The target is a bacterial chorismate mutase.

Target sequence: MPQETAPAGDAVPEDLWRLRRSIDNIDAALVHMLAERFRVTREVGVLKAVHRLPPVDVSREEAQVAKLRGMADRAGLDADFAEDFIRRVMAEVVRQHGEIAAERRGS

Starting binder sequence: SSLEEYRQAKKLALFWMEALLDFVNRGADVKISPESVDKIEEGLEKGFELNEELREKGRKVIRLVRENNEEFDRRERERQ

Computed backbone of the complex, before any changes:
């Protein structure tokens, strides 16, 4: 169903344009937050390699998931969606930590 | 619809702001890069232009993140 009350004329309705602009700016904030998270977890990966700790810590991962589900509930975001999202992020972090560990052994 | 898409984007932003608050509440063990804070702030300010209450919430969260960074820096100087 198209916009129920689009303004007359040739231009994109102002309220529609503002919603889309708001979404785009929110997306920019989200991307920068995620990028910063990866920057910090990369530093953690280096510390793990230095201390010869394994890339995977299942107990910490499950604790993080439980905490993030609570954050999602408070934000009104579907907690199952939030869990699926963060598990994908954590899997990429584990992959990067394995690469960092391997690079340090090969040096 | 665009309104529904905006509502979902808002929920995601609120979720990430909860994560930033959790980061701050853990104390100054890690710093968020100032460049990242600036870009996040800009996106939240512009993204919540239609909702002043959420803009103010975003400003408060960003302020707390910057205060946490300042405490981290203070502790690093004291370790010399």
């Amino acid at each position: 169903m198209p916009q129920e009350t689009a303004p007359a004329g040739d231009a994109v309705p102002e309220d529609l344009w503002r919603l889309r602009r708001s979404i785009d700016n929110i997306d920019a904030a989200l991307v920068h937050m995620l990028a910063e998270r990866f920057r910090v977890t990369r530093e953690v990966g280096v510390l793990k390699a230095v201390h010869r700790l394994p890339p995977v810590d299942v107990s910490r991962e499950e604790a993080q998931v439980a905490k993030l589900r609570g954050m999602a509930d408070r934000a009104g975001l579907d907690a199952d969606f939030a869990e699926d999202f963060i598990r994908r992020v954590m899997a990429e972090v584990v992959r990067q930590h394995g690469e960092i560990a391997a690079e340090r052994r090969g040096s | 619809s665009s309104l529904e898409e905006y509502r979902q984007a808002k929920k995601l932003a609120l979720f990430w702001m909860e994560a930033l608050l959790d980061f701050v509440n853990r104390g100054a063990d890690v710093k968020i890069s100032p460049e990242s804070v600036d870009k996040i702030e800009e996106g939240l300010e512009k993204g919540f232009e239609l909702n002043e209450e959420l803009r103010e919430k975003g400003r408060k969260v960003i302020r707390l993140v910057r205060e946490n960074n300042e405490e981290f820096d203070r502790r690093e100087r004291e370790r010399q």

Every structure and every change in binding that follows comes from computation, with nothing measured at the bench.

## Mutant 1: E5->D and F15->D

It seems from the prediction that E5->D and F15->D, placed together in the starting design, are highly unfavorable to binding. Binder E5 only grazes target I23, whereas F15, on the binder's first helix, nestles among target L68, M71, A72, L77 and A82. The mutant has no reliable docked position. Putting a charge into that greasy pocket is the likelier cause, although we cannot separate the two substitutions.

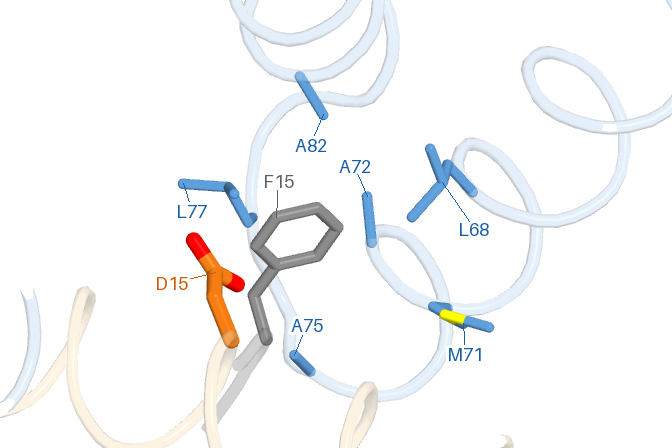
F15->D overlaid on the earlier pose near target L68, M71, A72 and L77, with the old side chain gray, the new one orange and target residues blue. Throughout, dashed lines are the polar contacts of just the one model drawn; the text goes by what most predictions agree on, which may be fewer bonds.

## Mutant 2: G47->S

We alter the binder by G47->S, and its predicted grip on the target is greatly loosened. This glycine, on the second helix, lies just within reach of target S22, N25 and I26. With serine, the model cannot settle on a complex. Perhaps the helices approach so closely here that even a small side chain gets in the way.

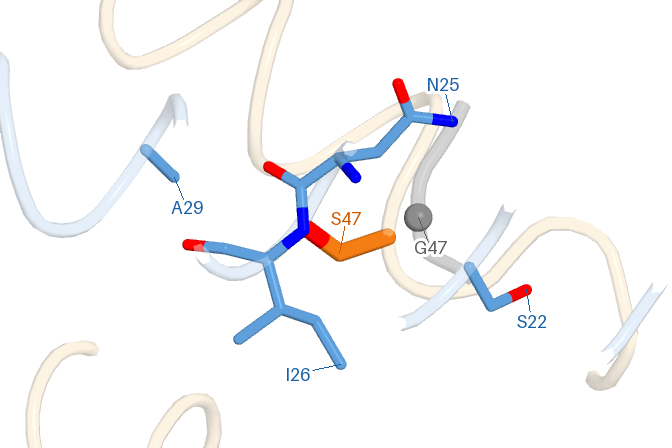
G47->S beside target S22, N25, I26 and A29.

## Mutant 3: L12->F and D22->E

For the binder carrying L12->F and D22->E, the computed association is favored over the starting design. On the first helix, L12 rests against target L30 and L77; phenylalanine keeps both and reaches target F81 and F85 as well. Glutamate at 22 preserves the aspartate's salt bridge to target K67 and its contact with M71, while binder E5 settles against target I23.

Fuller packing in an aromatic pocket is an attractive explanation, but the gain belongs to the pair. We carry both substitutions forward.

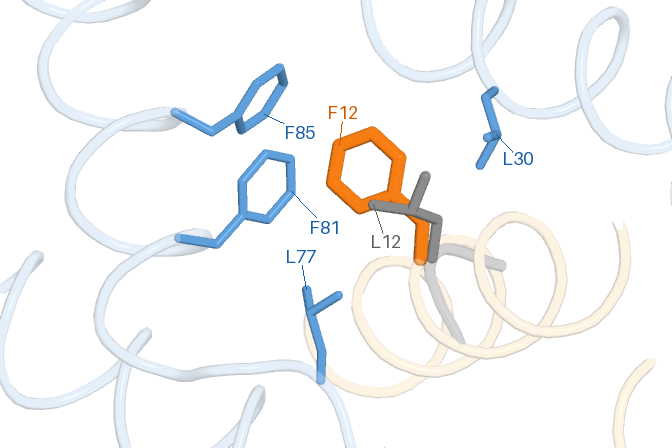
L12->F among target L30, L77, F81 and F85.

## Mutant 4: F12->M and S36->N

One would expect the mutant with F12->M and S36->N to bind more weakly than the best design so far. Methionine still meets target L30 and F85 but gives up L77 and F81. On the second helix, asparagine keeps the serine's hydrogen bond to target E36 without packing against it, and binder L20 loses target M33. Both sites look less snug, so either substitution could be responsible.

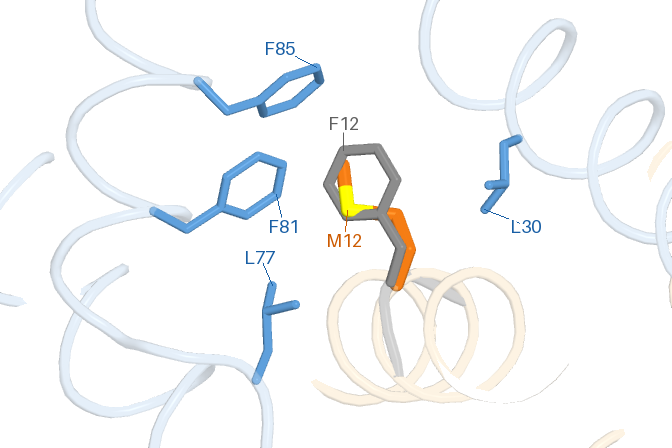
F12->M with target L30, L77, F81 and F85.

## Mutant 5: V30->F

Our model suggests that V30->F has little effect on recognition of the target. The valine, in the loop between the binder's first two helices, leans on target V40. Phenylalanine finds no lasting partner, and binder E5 slips off target I23. Apparently neither contact contributes much, and we keep the valine.

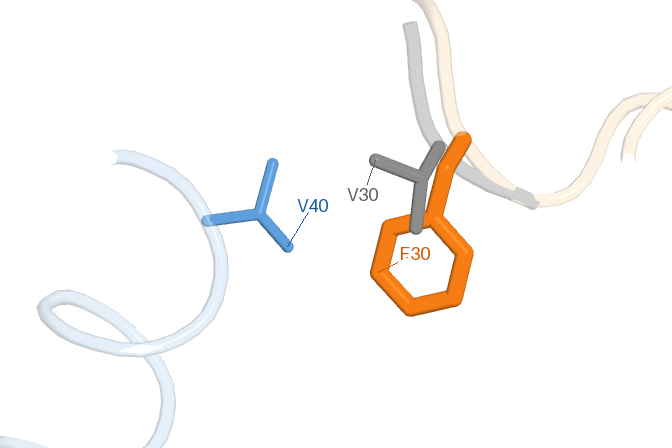
V30->F near target V40.

## Mutant 6: W16->L and A28->P

The mutant with W16->L and A28->P is predicted to be a weaker binder than the best design so far. W16 stretches from the first helix across target L30, M33, L34, R37 and F85, while leucine reaches only L30 and M33. Loop position 28 has no persistent target contact as alanine or proline. Binder R26 moves away from the like charge of target K67, but any relief is not enough. The lost tryptophan surface probably matters, though proline could also disturb the loop.

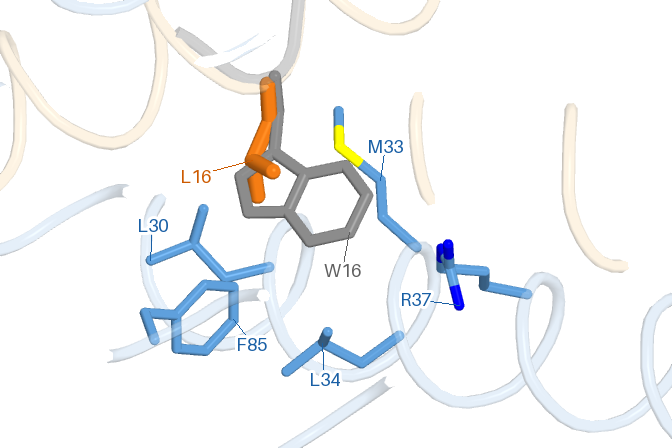
W16->L against target L30, M33, L34, R37 and F85.

## Mutant 7: E5->Y and F48->M

Placed in the best design so far, E5->Y and F48->M appear strongly unfavorable to predicted binding. Binder E5 lies against target I23, which tyrosine merely brushes. F48, on the second helix, packs against target I26, and methionine fails to hold that contact. Both changes thin the packing along one stretch of target helix, and we cannot say which costs more.

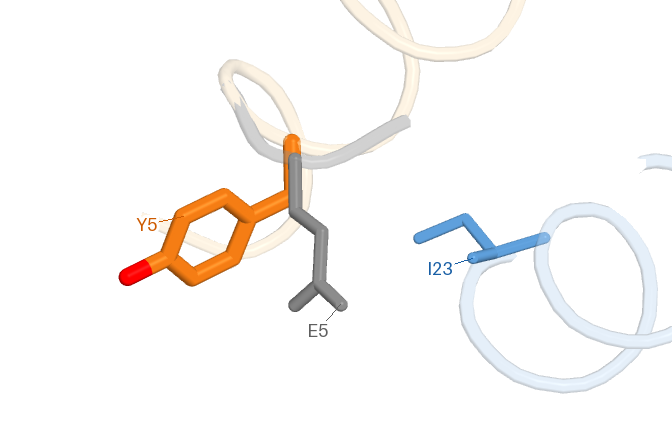
E5->Y next to target I23.

## Mutant 8: G43->K

With G43->K, the binder's modelled grip tightens. This glycine on the second helix hardly meets target N25, I26 and A29. Lysine lays its chain along target N25, A28 and A29 and forms a hydrogen bond to N25, plausibly filling unused space.

The first helix also gains contacts: binder W16 with target I86, M17 with target M33, and F23 with target R37. Binder E5 and L44 let go of target I23 and M33, respectively. K43 joins F12 and E22 in the best design so far.

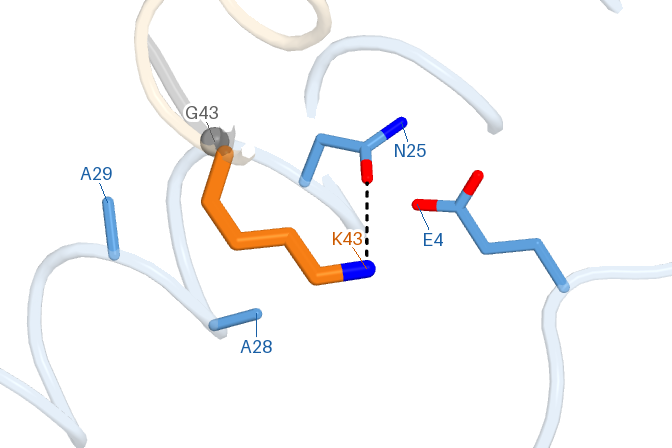
G43->K with target E4, N25, A28 and A29.

## Mutant 9: E22->F

For the binder carrying E22->F, predicted association is disfavored relative to the best design so far. Phenylalanine keeps the contact with target M71 and lies against K67, and binder L44 regains target M33. But a ring cannot replace the salt bridge to K67. Since aspartate and glutamate both make that bridge, negative charge seems to be what this position needs.

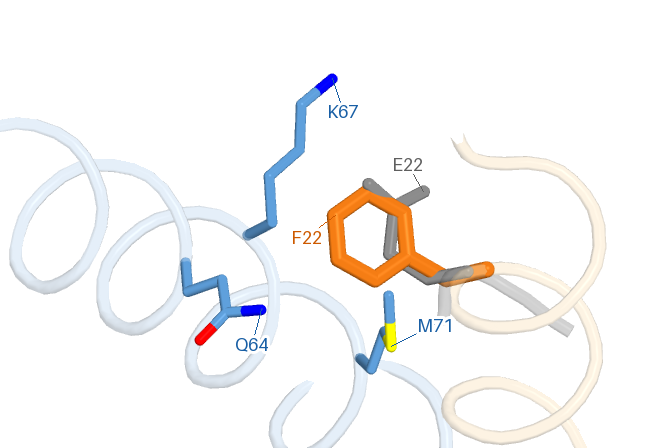
E22->F near target Q64, K67 and M71.

## Mutant 10: S33->A

We would expect the S33->A mutant to bind less tightly than the best design so far. This loop residue makes a backbone hydrogen bond to target E36, which alanine retains. Binder E5 and L44 even recover their contacts with target I23 and M33, so the contacts do not explain the decline. One possibility is that the serine hydroxyl steadies the start of the second helix.

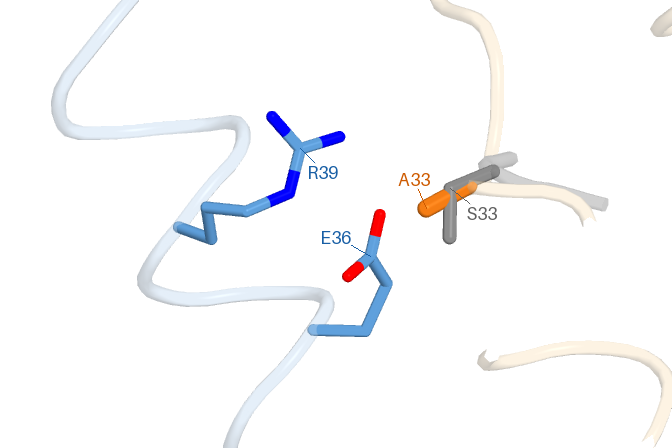
S33->A beside target E36 and R39.

## Mutant 11: E49->H

The model suggests that E49->H severely hinders recognition. Just past the second helix, binder E49 forms a salt bridge with target R21 and a hydrogen bond with S22. Histidine keeps that hydrogen bond and packs against S22, but the bridge disappears. Although binder L44 regains target M33, the contacts that W16, M17 and F23 gained with K43 are lost. An acid probably helps anchor the binder on this arginine-rich patch.

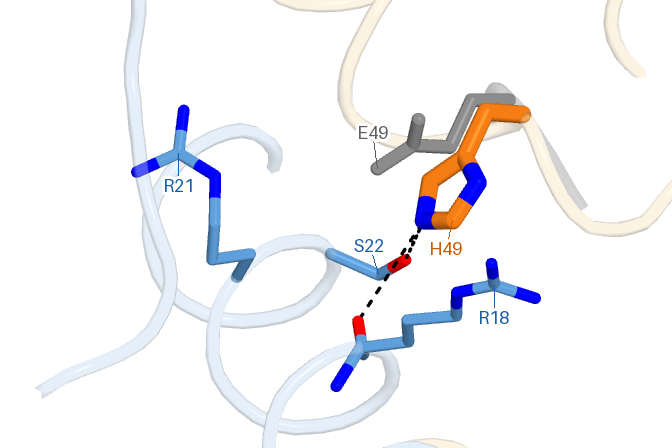
E49->H facing target R18, R21 and S22.

## Mutant 12: L50->Q

The L50->Q mutant is about the same as the best design so far in predicted binding. The loop leucine sits against target R18 and L19, whereas glutamine only skims R18. Binder E49 loses its hydrogen bond to target S22, and E5 returns to target I23. This edge of the interface seems to tolerate a polar residue, and we stay with leucine.

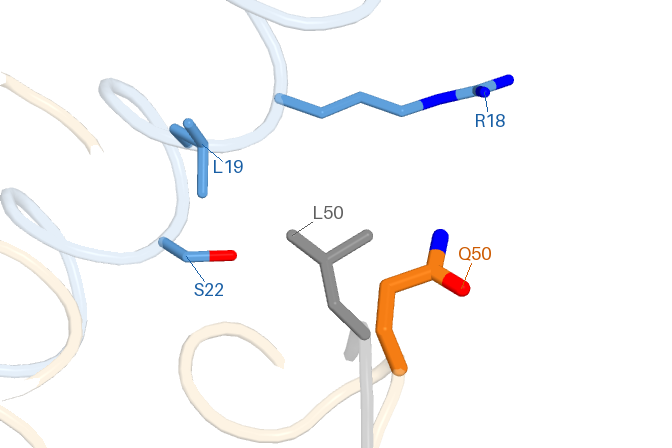
L50->Q near target R18, L19 and S22.

## Mutant 13: W16->I

It seems that W16->I, placed in the best design so far, is very unfavorable to computed binding. The tryptophan now spans target L30, M33, L34, R37, F85 and I86. With isoleucine, no dependable binding arrangement emerges. A short, branched side chain presumably cannot cover what the broad indole ring does, even though both are hydrophobic.

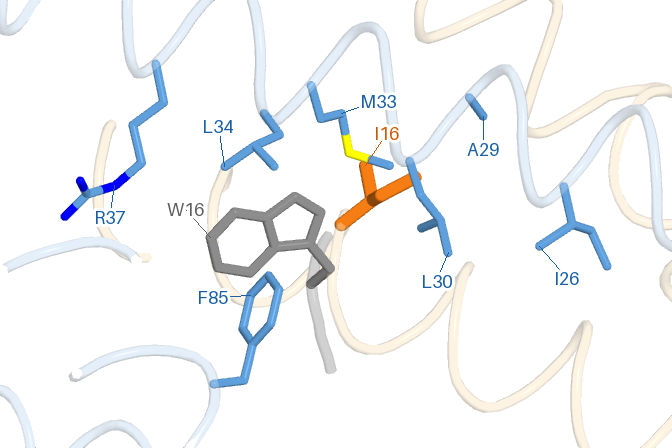
W16->I overlaid on the earlier pose, with target L30, M33, L34, R37 and F85 among its neighbors.

## Mutant 14: R26->Y and I40->Y

We alter the binder by R26->Y and I40->Y, and its predicted hold weakens sharply. In the loop, tyrosine removes the positive charge near target R60 but makes only a glancing contact with K67. On the second helix, I40 packs against target H32 and M33, whereas tyrosine meets A29 and M33.

Binder E22 loses its salt bridge to target K67, and W16 and M17 lose target I86 and M33, respectively. Added bulk may shift the binder, but neither substitution is tested alone.

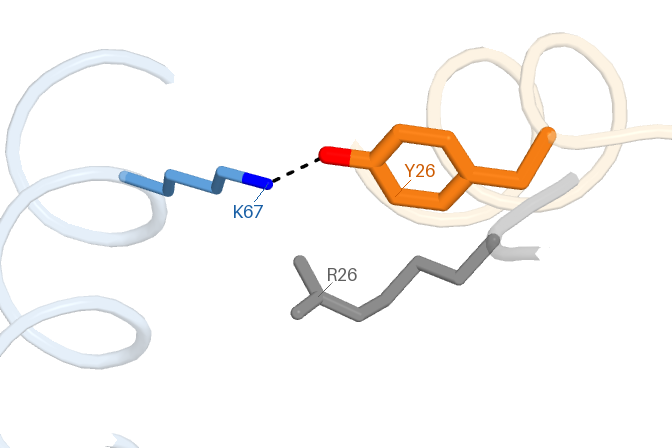
R26->Y near target K67, with the earlier binder overlaid on the new pose.

## Mutant 15: W16->L

For the binder carrying W16->L alone, modelled association is strongly disfavored relative to the best design so far. The tryptophan's broad contact, from target L30 and M33 across to F85 and I86, gives way to an uncertain placement of the whole binder. Mutant 6 paired this substitution with a proline, before K43 arrived; here leucine does the damage by itself. Together with isoleucine, it suggests that this site needs a large ring.

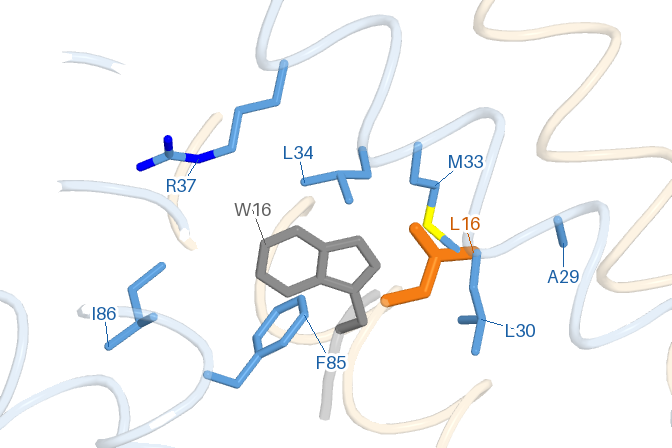
W16->L overlaid on the earlier pose, with target L30, M33, F85 and I86 among the surrounding residues.

## Mutant 16: E18->I

One would expect the E18->I mutant to bind far more weakly than the best design so far. On the first helix, binder E18 rests on target M71 and forms a salt bridge with R74. The mutant yields no convincing complex. Isoleucine could in principle pack against methionine, but it offers the arginine no countercharge.

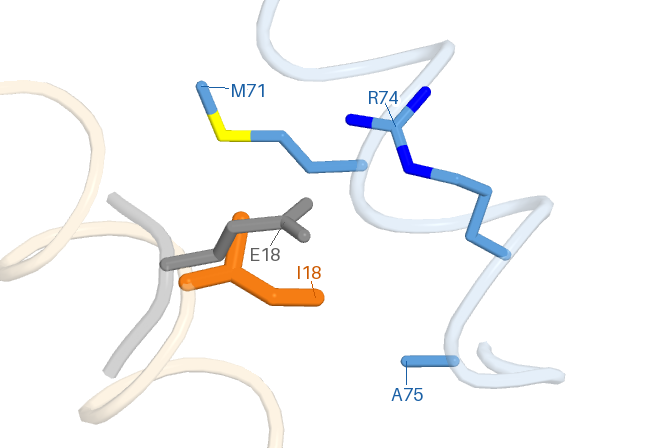
E18->I overlaid on the earlier pose beside target M71, R74 and A75.

## Mutant 17: E18->F

Our model suggests that E18->F greatly hinders recognition of the target. A ring replaces the glutamate that meets target M71 and R74, and again the binder finds no trustworthy placement. Two differently shaped hydrophobic residues fare alike here, which points to the missing salt bridge as the common cause.

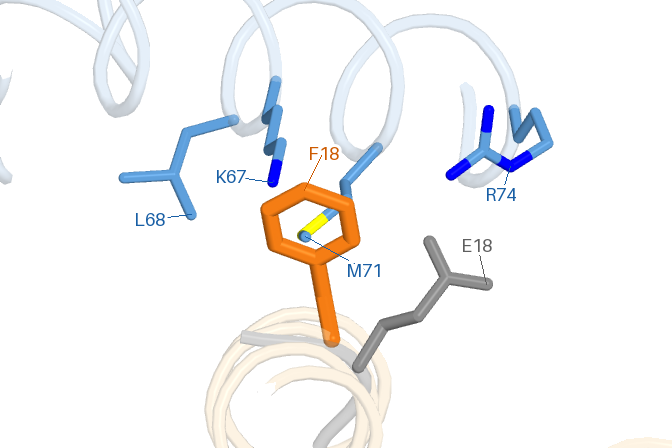
E18->F overlaid on the earlier pose near target K67, L68, M71 and R74.

## What the target asks of a binder

The best design overall is mutant 8, carrying L12->F, D22->E and G43->K. It is predicted to bind far better than the starting design, with a confidently modelled interface.

Final binder sequence: SSLEEYRQAKKFALFWMEALLEFVNRGADVKISPESVDKIEEKLEKGFELNEELREKGRKVIRLVRENNEEFDRRERERQ

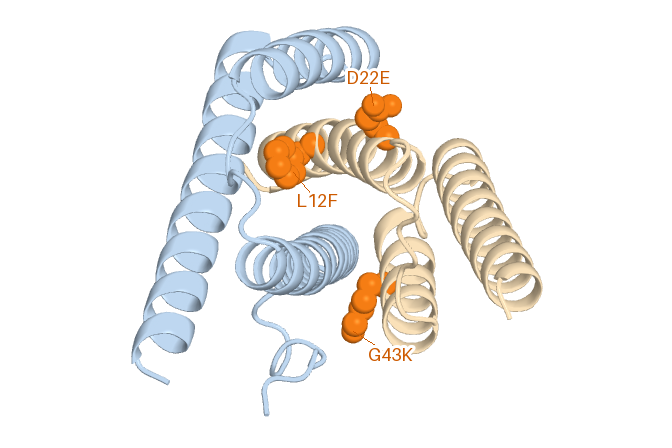
The whole final complex, with the target pale blue, the binder pale orange and the side chains that differ from the start as orange spheres.

The predictions favor an aromatic core on the binder's first helix. W16, covering target L30, M33, F85 and their neighbors, has the clearest support. F12 beside target F81 and F85, and F15 in the pocket around target L68 and L77, also appear valuable, though each changes only in paired substitutions.

Around that core, they favor acids facing the target's positive charges: binder E18 with R74, E22 with K67, and E49 with R21. On the second helix, they favor lysine at 43, packing and hydrogen bonding at target N25, but glycine at 47. Binder S33 is worth keeping, as are I40 and F48 on less direct evidence, while loop positions 30 and 50 look more forgiving.

What the predictions warn against is shrinking the aromatic core or putting a charge in it, trading salt bridges for bulk, and assuming that every interface glycine has room for a side chain.